Scientist: The target is a bacterial SnoaL-like domain-containing protein. The site is made mostly of helices and loops, and the binder is a nanobody.

Target sequence: MSNEEVIRDFIAAWSRLNVDELVSFFAEDGIYHNMPTGPVQGHAALRKFIGGFINGWSETTWDVLTLMSAGDKVVAERLDRTVAHGKQIDLPCCGVFELKDGKIAVWRDYFDLATYMKPLGG

Starting nanobody: EVQLVESGGGLVQPGGSLTLSCAASGFTFDSYIMAWYRQAPGKKRELVAAISNVEFTYYMDSVKGRFTISRDNAKNSVYLQMNSLRAEDTAVYYCARVDFSEPEPGSWGQGTLVTVSS

This is the structural model for those sequences.
């Protein structure tokens, strides 16, 4: 399975809202880094972070707009359309993924914090 | 245990300025989003401004350009500079610790009162 196929499968997996499935895409010491905040490393921490994160989500669909790869890196521009705590959040994101042995070693996710916070603030 | 202590509230005339401060302890301050909320009498508590641990910011529309949130991770402190104050800014202001993954704060301060009146 190519690195591009792994990342397309990972993005699609978010719509299933299954924490164990999502964590399984990461290397054992894998890092998930939302750039407006800080990184989370390792399966135990990832499970807690992702689980807390999607707990209020009733549905999510991540539309891939642009996907490119070179070597061990994949870049995926997305629109993440999520219903969180009854609020619609449409979040443009760009993720840079570094893969090792078909697993996500590092995921840096770039997005605008204000766009994320505004629907939730009120 | 988590403690958030607000200060700097007071009585101020319309058009005036105040700086609110929040001293934090009992947690790893530089790992959290910090926020200011406010609650006017008879109204719901509302998010005023937020600042991530790496200083990306959010402001509610009615305060943009007038209020500035900042943090000093070395002093475990978050600040709200309030300029061009208006009567509708009168409220109790609360410092809050926010986890990125949760829409509501897990911890609150006791609040500091800001009154904007002539």
């Amino acid at each position: 399975m190519s690195n591009e196929e792994v990342i397309r499968d990972f993005i699609a997996a978010w719509s299933r809202l299954n924490v164990d499935e999502l964590v399984s895409f990461f290397a054992e010491d894998g890092i998930y880094h939302n750039m407006p905040t800080g990184p989370v490393q390792g399966h135990a921490a990832l499970r807690k972070f992702i689980g807390g994160f999607i707990n209020g989500w009733s549905e999510t669909t991540w539309d891939v707009l642009t996907l490119m790869s070179a070597g061990d890196k994949v870049v995926a521009e997305r629109l993440d359309r999520t219903v969180a705590h009854g609020k619609q959040i449409d979040l443009p994101c760009c993720g840079v993924f570094e893969l090792k042995d078909g697993k996500i070693a590092v995921w840096r996710d770039y997005f605008d914090l204000a766009t994320y916070m505004k629907p939730l603030g009120g | 245990e988590v403690q958030l202590v607000e200060s700097g509230g007071g009585l101020v005339q319309p058009g005036g300025s105040l700086t609110l401060s929040c001293a934090a302890s009992g947690f790893t301050f530089d790992s959290y989003i910090m926020a200011w909320y406010r609650q006017a009498p008879g109204k719901k508590r509302e998010l005023v401004a937020a600042i991530s641990n790496v200083e990306f910011t959010y402001y509610m529309d009615s305060v943009k350009g007038r209020f500035t949130i900042s943090r000093d991770n070395a002093k475990n402190s978050v600040y709200l500079q309030m300029n061009s104050l208006r009567a509708e800014d009168t409220a109790v202001y609360y410092c809050a610790r926010v986890d990125f993954s949760e829409p509501e704060p897990g911890s609150w301060g006791q609040g500091t009162l800001v009154t904007v009146s002539s």

Colleague: Structures and binding changes alike come from computational prediction, and none is measured. Numbering runs sequentially along each chain, with no antibody scheme. Each mutant is built on and compared with the reference, the best design so far.

Scientist: What does I33A/Y58P/F100Y do? The nanobody's I33 touches target T37, and its Y58 lies against target A114, M117 and K118. Its F100, in CDR3, sits in a target pocket of N34, T37, F49, F53, F111 and Y116, hydrogen-bonding to Y116 through its backbone.

Colleague: Predicted binding is reduced. No reliable pose emerges, so I can only infer that alanine and proline give up useful packing.

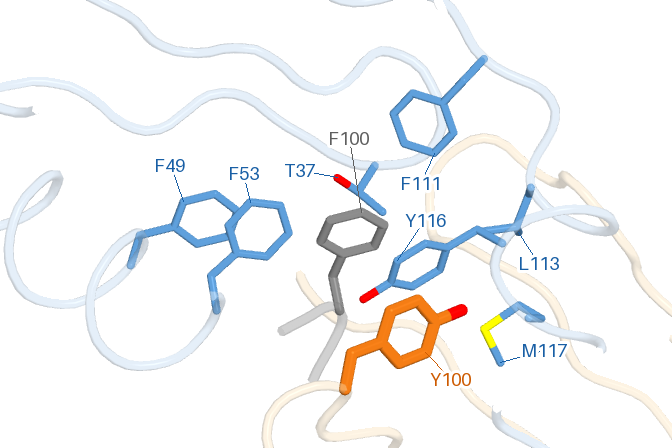
F100Y overlaid on the earlier pose near target F49, F53 and Y116, with the old side chain gray, the new one orange and target residues blue. Here and below, any dashes link polar atoms that lie close in one sampled model; some don't hold up in repeat predictions, and the text doesn't count them.

Scientist: And S52R/N53R/F100R? Besides the pocket residue, this changes CDR2, where S52 hydrogen-bonds to the backbone of target P36 and N53 rests on target T37.

Colleague: Predicted affinity falls, and the binder's placement is uncertain. Arginine is long and charged, probably a poor match for a largely aromatic pocket, though any of these swaps could be responsible.

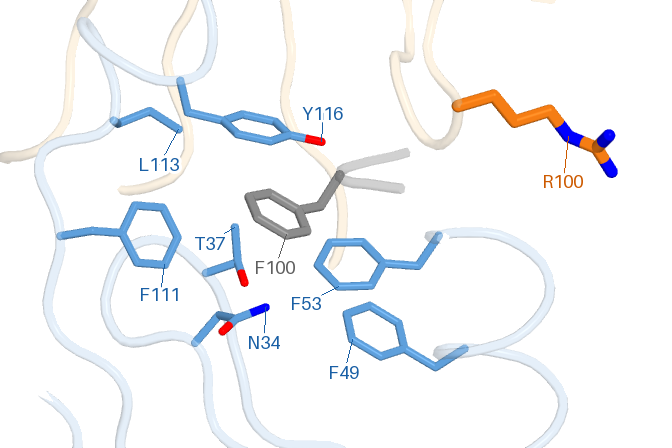
F100R overlaid on the earlier pose, among target F49, F53, F111 and Y116.

Scientist: In A50L/F56P/S101T, A50 starts out grazing target M117, F56 lies on target P36, and S101 meets target G52 and F53. What happens?

Colleague: Predicted affinity is lower, with no dependable structure to inspect. Proline might distort CDR2, or the larger leucine and threonine might crowd their neighbors.

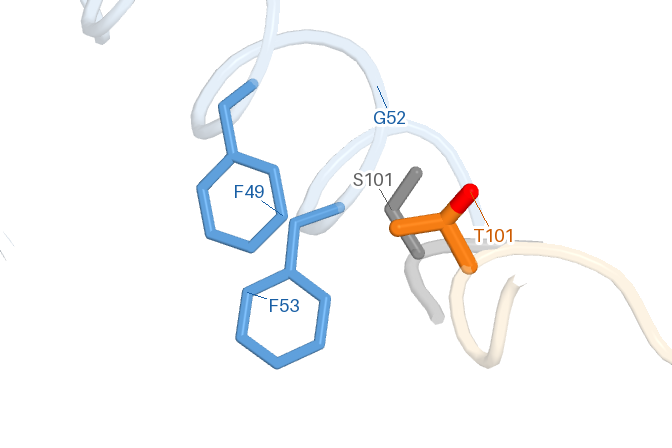
S101T beside target F49, G52 and F53.

Scientist: How about A50K/V54H/P103S? A50 and V54 only brush the target, at M117 and at M35 through T37 respectively, while P103 in CDR3 leans on target H85.

Colleague: Predicted binding is reduced. The pose is unresolved, but lysine may put a charge against a nonpolar surface, and serine lacks proline's packing ring.

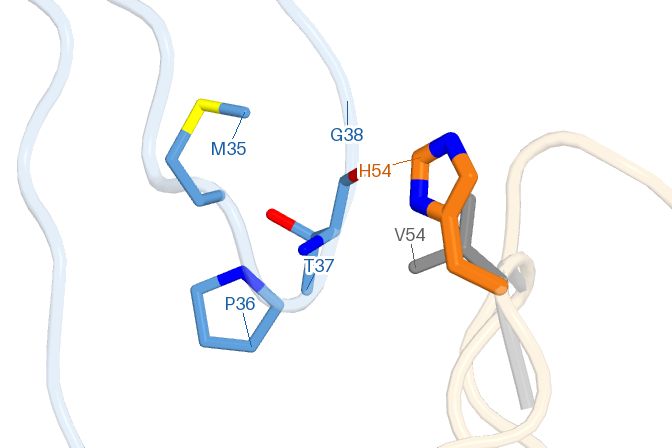
V54H overlaid on the earlier pose, by target M35, P36, T37 and G38.

Scientist: S52A/E102Q removes the hydroxyl from S52, which bonds to target P36, and the charge from E102, which has no lasting contact. How does it fare?

Colleague: Predicted affinity decreases. Losing that hydrogen bond may matter in this background, although no trustworthy pose confirms it.

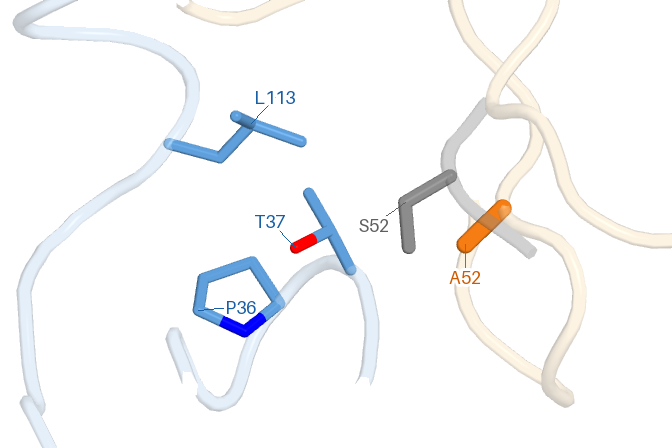
S52A near target P36, T37 and L113.

Scientist: What about N53L/F100D/S101I? These replace the residues on target T37, in the pocket, and against target G52 and F53.

Colleague: Predicted affinity falls, and the binder has no clear placement. Burying aspartate among aromatic rings is generally costly, which makes it a plausible contributor.

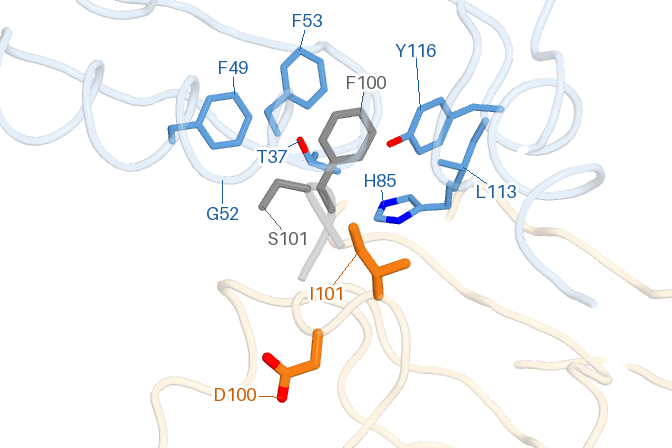
F100D/S101I overlaid on the earlier pose, with target F49, G52, F53 and Y116.

Scientist: Take F56I/T57D/F100L. F56 touches target P36, T57 has no consistent partner, and F100 occupies the pocket.

Colleague: Predicted binding is reduced, with no reliable contacts to explain why. Isoleucine and leucine remain hydrophobic while aspartate adds a charge, but their effects can't be separated.

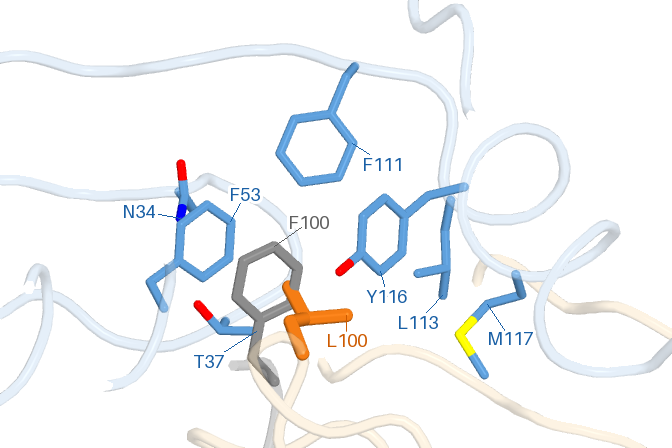
F100L among target N34, T37, F53 and Y116.

Scientist: And A50T/N53F/F100H, at the positions facing target M117, T37 and the pocket?

Colleague: Predicted affinity is lower, so the starting nanobody remains the reference. The pose is uncertain; histidine may be too polar for the pocket.

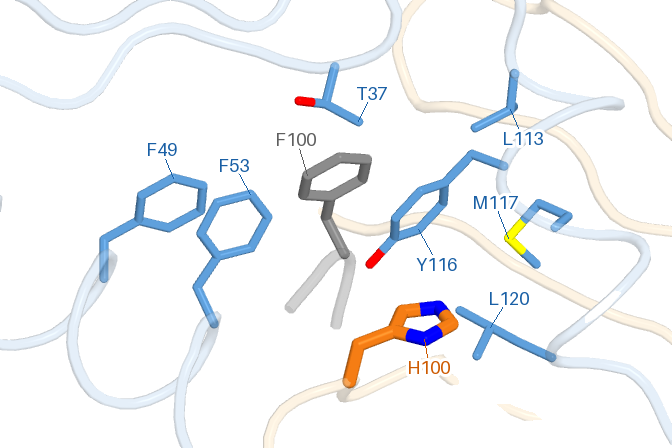
F100H overlaid on the earlier pose, near target T37, F49, F53 and Y116.

Scientist: What comes of F56T/F100L/E102Q? It changes the ring on target P36, the ring in the pocket and the unengaged glutamate.

Colleague: Predicted binding is improved, and this becomes the reference. L100 keeps target N34, T37, F53 and Y116, including the backbone bond, but gives up F49 and F111. T56 skims target L113, and Q102 skims target G52. Elsewhere, the backbones of binder S31 and N53 gain bonds to target T37 and P36 respectively, and binder I33 reaches P36. Smaller side chains may let the loops settle closer, though no single swap can take the credit.

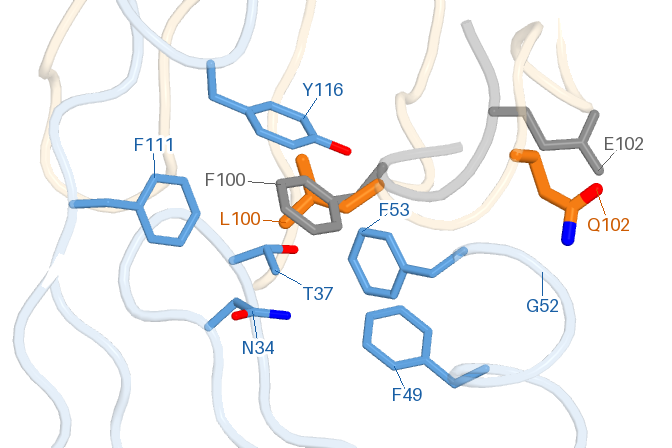
F100L/E102Q with target N34, T37, G52, F53 and Y116.

Scientist: From there, what does I33F/S52M/L100Y do? I33 lies on target P36 and T37, S52 now rests against P36, and L100 holds the pocket.

Colleague: Predicted affinity falls sharply, and no convincing pose remains. Every swap adds bulk at an existing contact, so crowding is a reasonable guess.

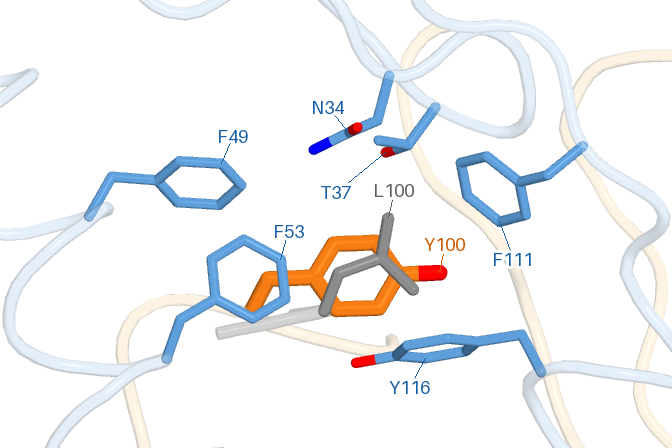
L100Y overlaid on the earlier pose, among target N34, F49, F53 and Y116.

Scientist: And I33V/I51F? It shortens the residue on target P36 and T37 and enlarges I51, which just reaches target L113.

Colleague: Predicted binding is greatly reduced. Valine might lose packing, or phenylalanine might disturb the base of CDR2, but the structure is too uncertain to say.

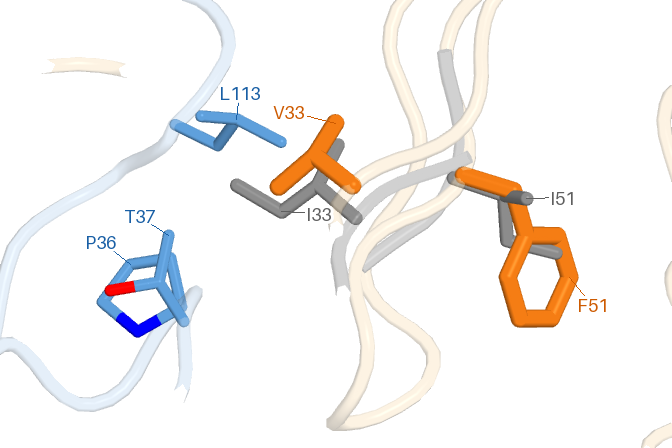
I33V/I51F near target P36, T37 and L113.

Scientist: S52G/S101P replaces the serine on target P36 and the serine now against target F49, G52 and F53. What follows?

Colleague: Predicted affinity decreases, without a dependable pose. Glycine could loosen CDR2, while proline restricts CDR3 and removes a backbone hydrogen-bond donor.

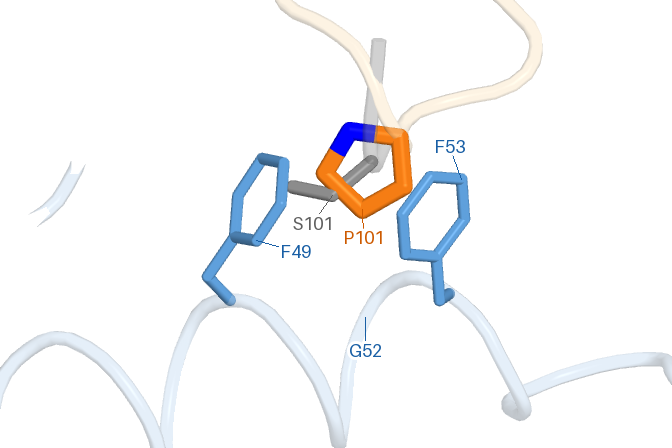
S101P beside target F49, G52 and F53.

Scientist: What about T56F/S101G? It restores phenylalanine where T56 grazes target L113, and removes the side chain touching target F49, G52 and F53.

Colleague: Predicted affinity is much higher, making this the reference. The G101 backbone hydrogen-bonds to target W57 and Y116, and Q102 now bonds to the backbone of target G52, F53 and N55. The backbone bonds from binder S31 to target T37 and from binder L100 to target Y116 disappear. F56 still only grazes L113, so I suspect glycine's size and flexibility let CDR3 fit more closely, though that swap isn't isolated.

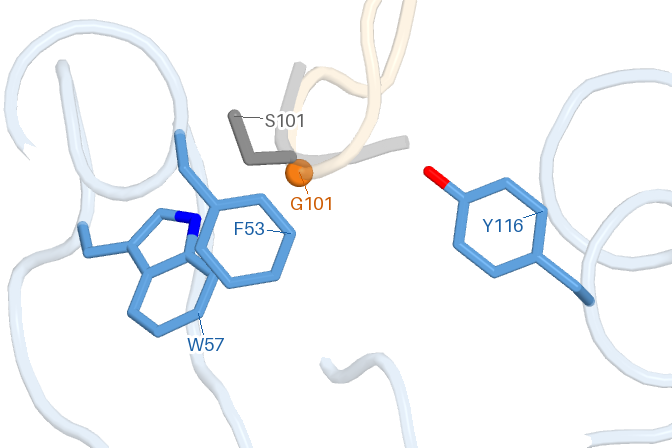
S101G with target F53, W57 and Y116, the old binder overlaid on the new pose.

Scientist: How does D30N/S52A/F56T fare? D30 in CDR1 has no stable contact, S52 sits on target P36, and F56 lightly touches target L113.

Colleague: Predicted affinity rises, and all three swaps carry into the reference. Their own contacts stay much the same and don't explain the gain, although framework L47 adds a backbone-to-backbone bond with target G121. S52A was part of a losing mutant earlier; perhaps the hydroxyl is dispensable once this position simply rests on P36.

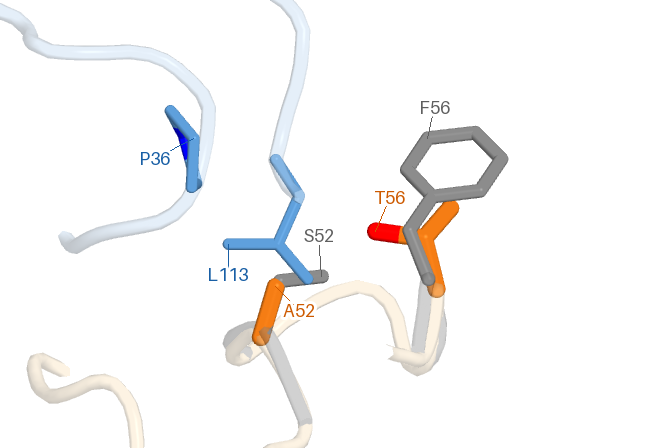
S52A/F56T beside target P36 and L113.

Scientist: Consider N53W/V98M/P103Y. N53 bonds to the backbone of target P36 and T37, V98 brushes target Y116 and M117, and P103 rests on target H85.

Colleague: Predicted affinity is far lower. W53 keeps the P36 bond and covers target T37 and G38, but loses the T37 bond. M98 reaches target L120, and Y103 meets target I89 and Y116. Meanwhile, binder S31 and L47 lose their backbone bonds to target G38 and G121, and binder I33 leaves target L113. The larger side chains seem to gain packing at the expense of the surrounding fit.

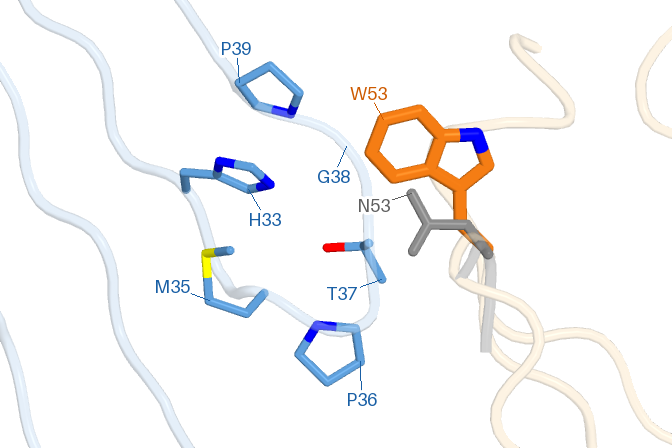
N53W against target P36, T37 and G38.

Scientist: And S31Q/L100F/G101L? S31 pairs backbones with target G38, L100 sits in the pocket, and G101 bonds to target W57 and Y116.

Colleague: Predicted binding is strongly reduced. Q31 only skims target T37 through V40, and binder N30 takes over the G38 bond. F100 trades target N34 and T37 for L91 and F111, while L101 keeps the backbone bonds and adds packing. However, binder I33 loses its contact with target T37, N53 its bond there, and L47 its bond to target G121. Extra CDR3 bulk may shift the whole binder.

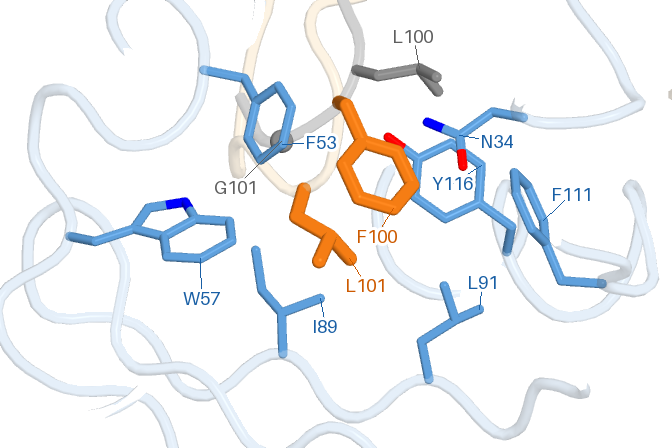
L100F/G101L among target F53, W57, L91, F111 and Y116.

Scientist: What does A52Y/L100V do? A52 touches target P36, and L100 contacts target N34, T37, F53 and Y116.

Colleague: Predicted affinity decreases steeply, leaving no reliable pose. Tyrosine may be too large beside P36, and the shorter, beta-branched valine may underfill the pocket.

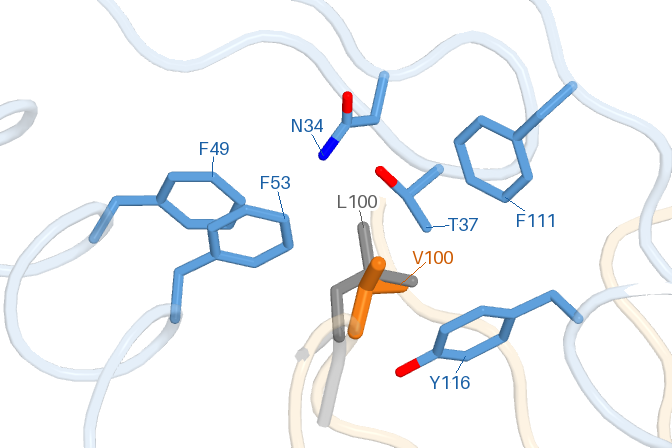
L100V with target N34, T37, F53 and Y116.

Scientist: And Y32T/Y58W/L100V? Alongside the pocket swap, Y32 grazes target T37, and Y58 lies along target A114, M117 and K118.

Colleague: Predicted binding is greatly reduced, and the placement is again unclear. Valine appears in both of these large losses, which casts suspicion on it, but tryptophan could also fit the target helix poorly.

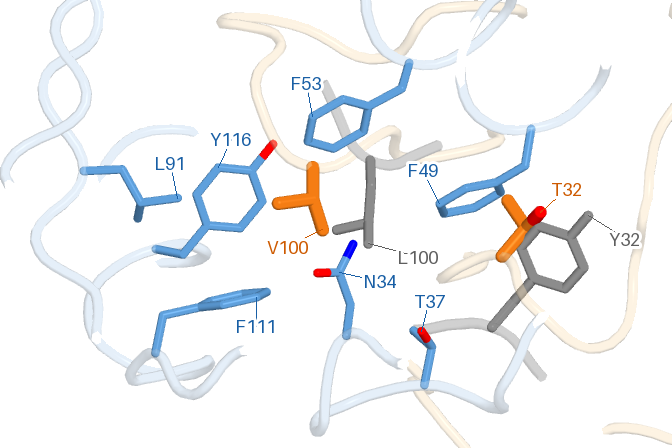
L100V/Y32T near target N34, T37, F53 and Y116.

Scientist: Which design is best overall?

Colleague: The one carrying D30N/S52A/F56T/F100L/S101G/E102Q. Its predicted binding is greatly improved over the start, and its interface is modelled with confidence.

Final nanobody: EVQLVESGGGLVQPGGSLTLSCAASGFTFNSYIMAWYRQAPGKKRELVAAIANVETTYYMDSVKGRFTISRDNAKNSVYLQMNSLRAEDTAVYYCARVDLGQPEPGSWGQGTLVTVSS

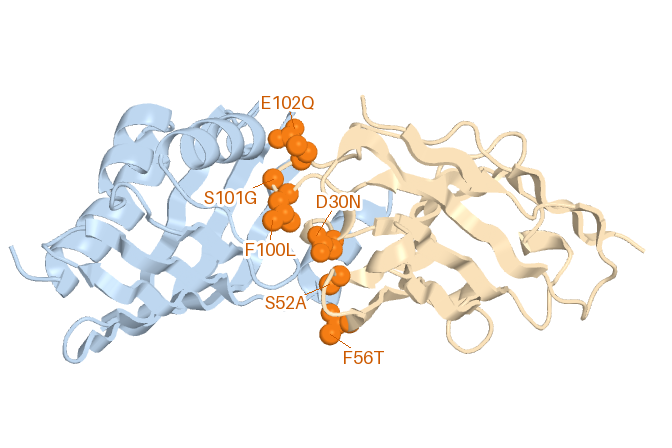
The final complex, with the target pale blue, the binder pale orange and side chains that differ from the start as orange spheres.

Scientist: So what does this target want from a binder?

Colleague: The swaps come in groups, so individual preferences are inferences. In CDR3, the predictions favor a medium-sized hydrophobic leucine at 100 for the pocket, glycine at 101 with its backbone bonded to target W57 and Y116, and a neutral hydrogen-bonding glutamine at 102 for the backbone of target G52, F53 and N55. Both Q102 and P103 also engage target H85.

Along the target's P36 to G38 loop, they favor a backbone bond from binder S31, aliphatic packing from I33, a small residue at 52 and a polar asparagine at 53. Binder L47, A50 and Y58 supply nonpolar and aromatic surface for the target helix around M117.

Mutants with charged residues or valine at 100, new prolines in the binding loops, or bulky residues at 52 and 53 all fare worse. The predictions favor a close fit that preserves backbone hydrogen bonds over packing gained through larger side chains.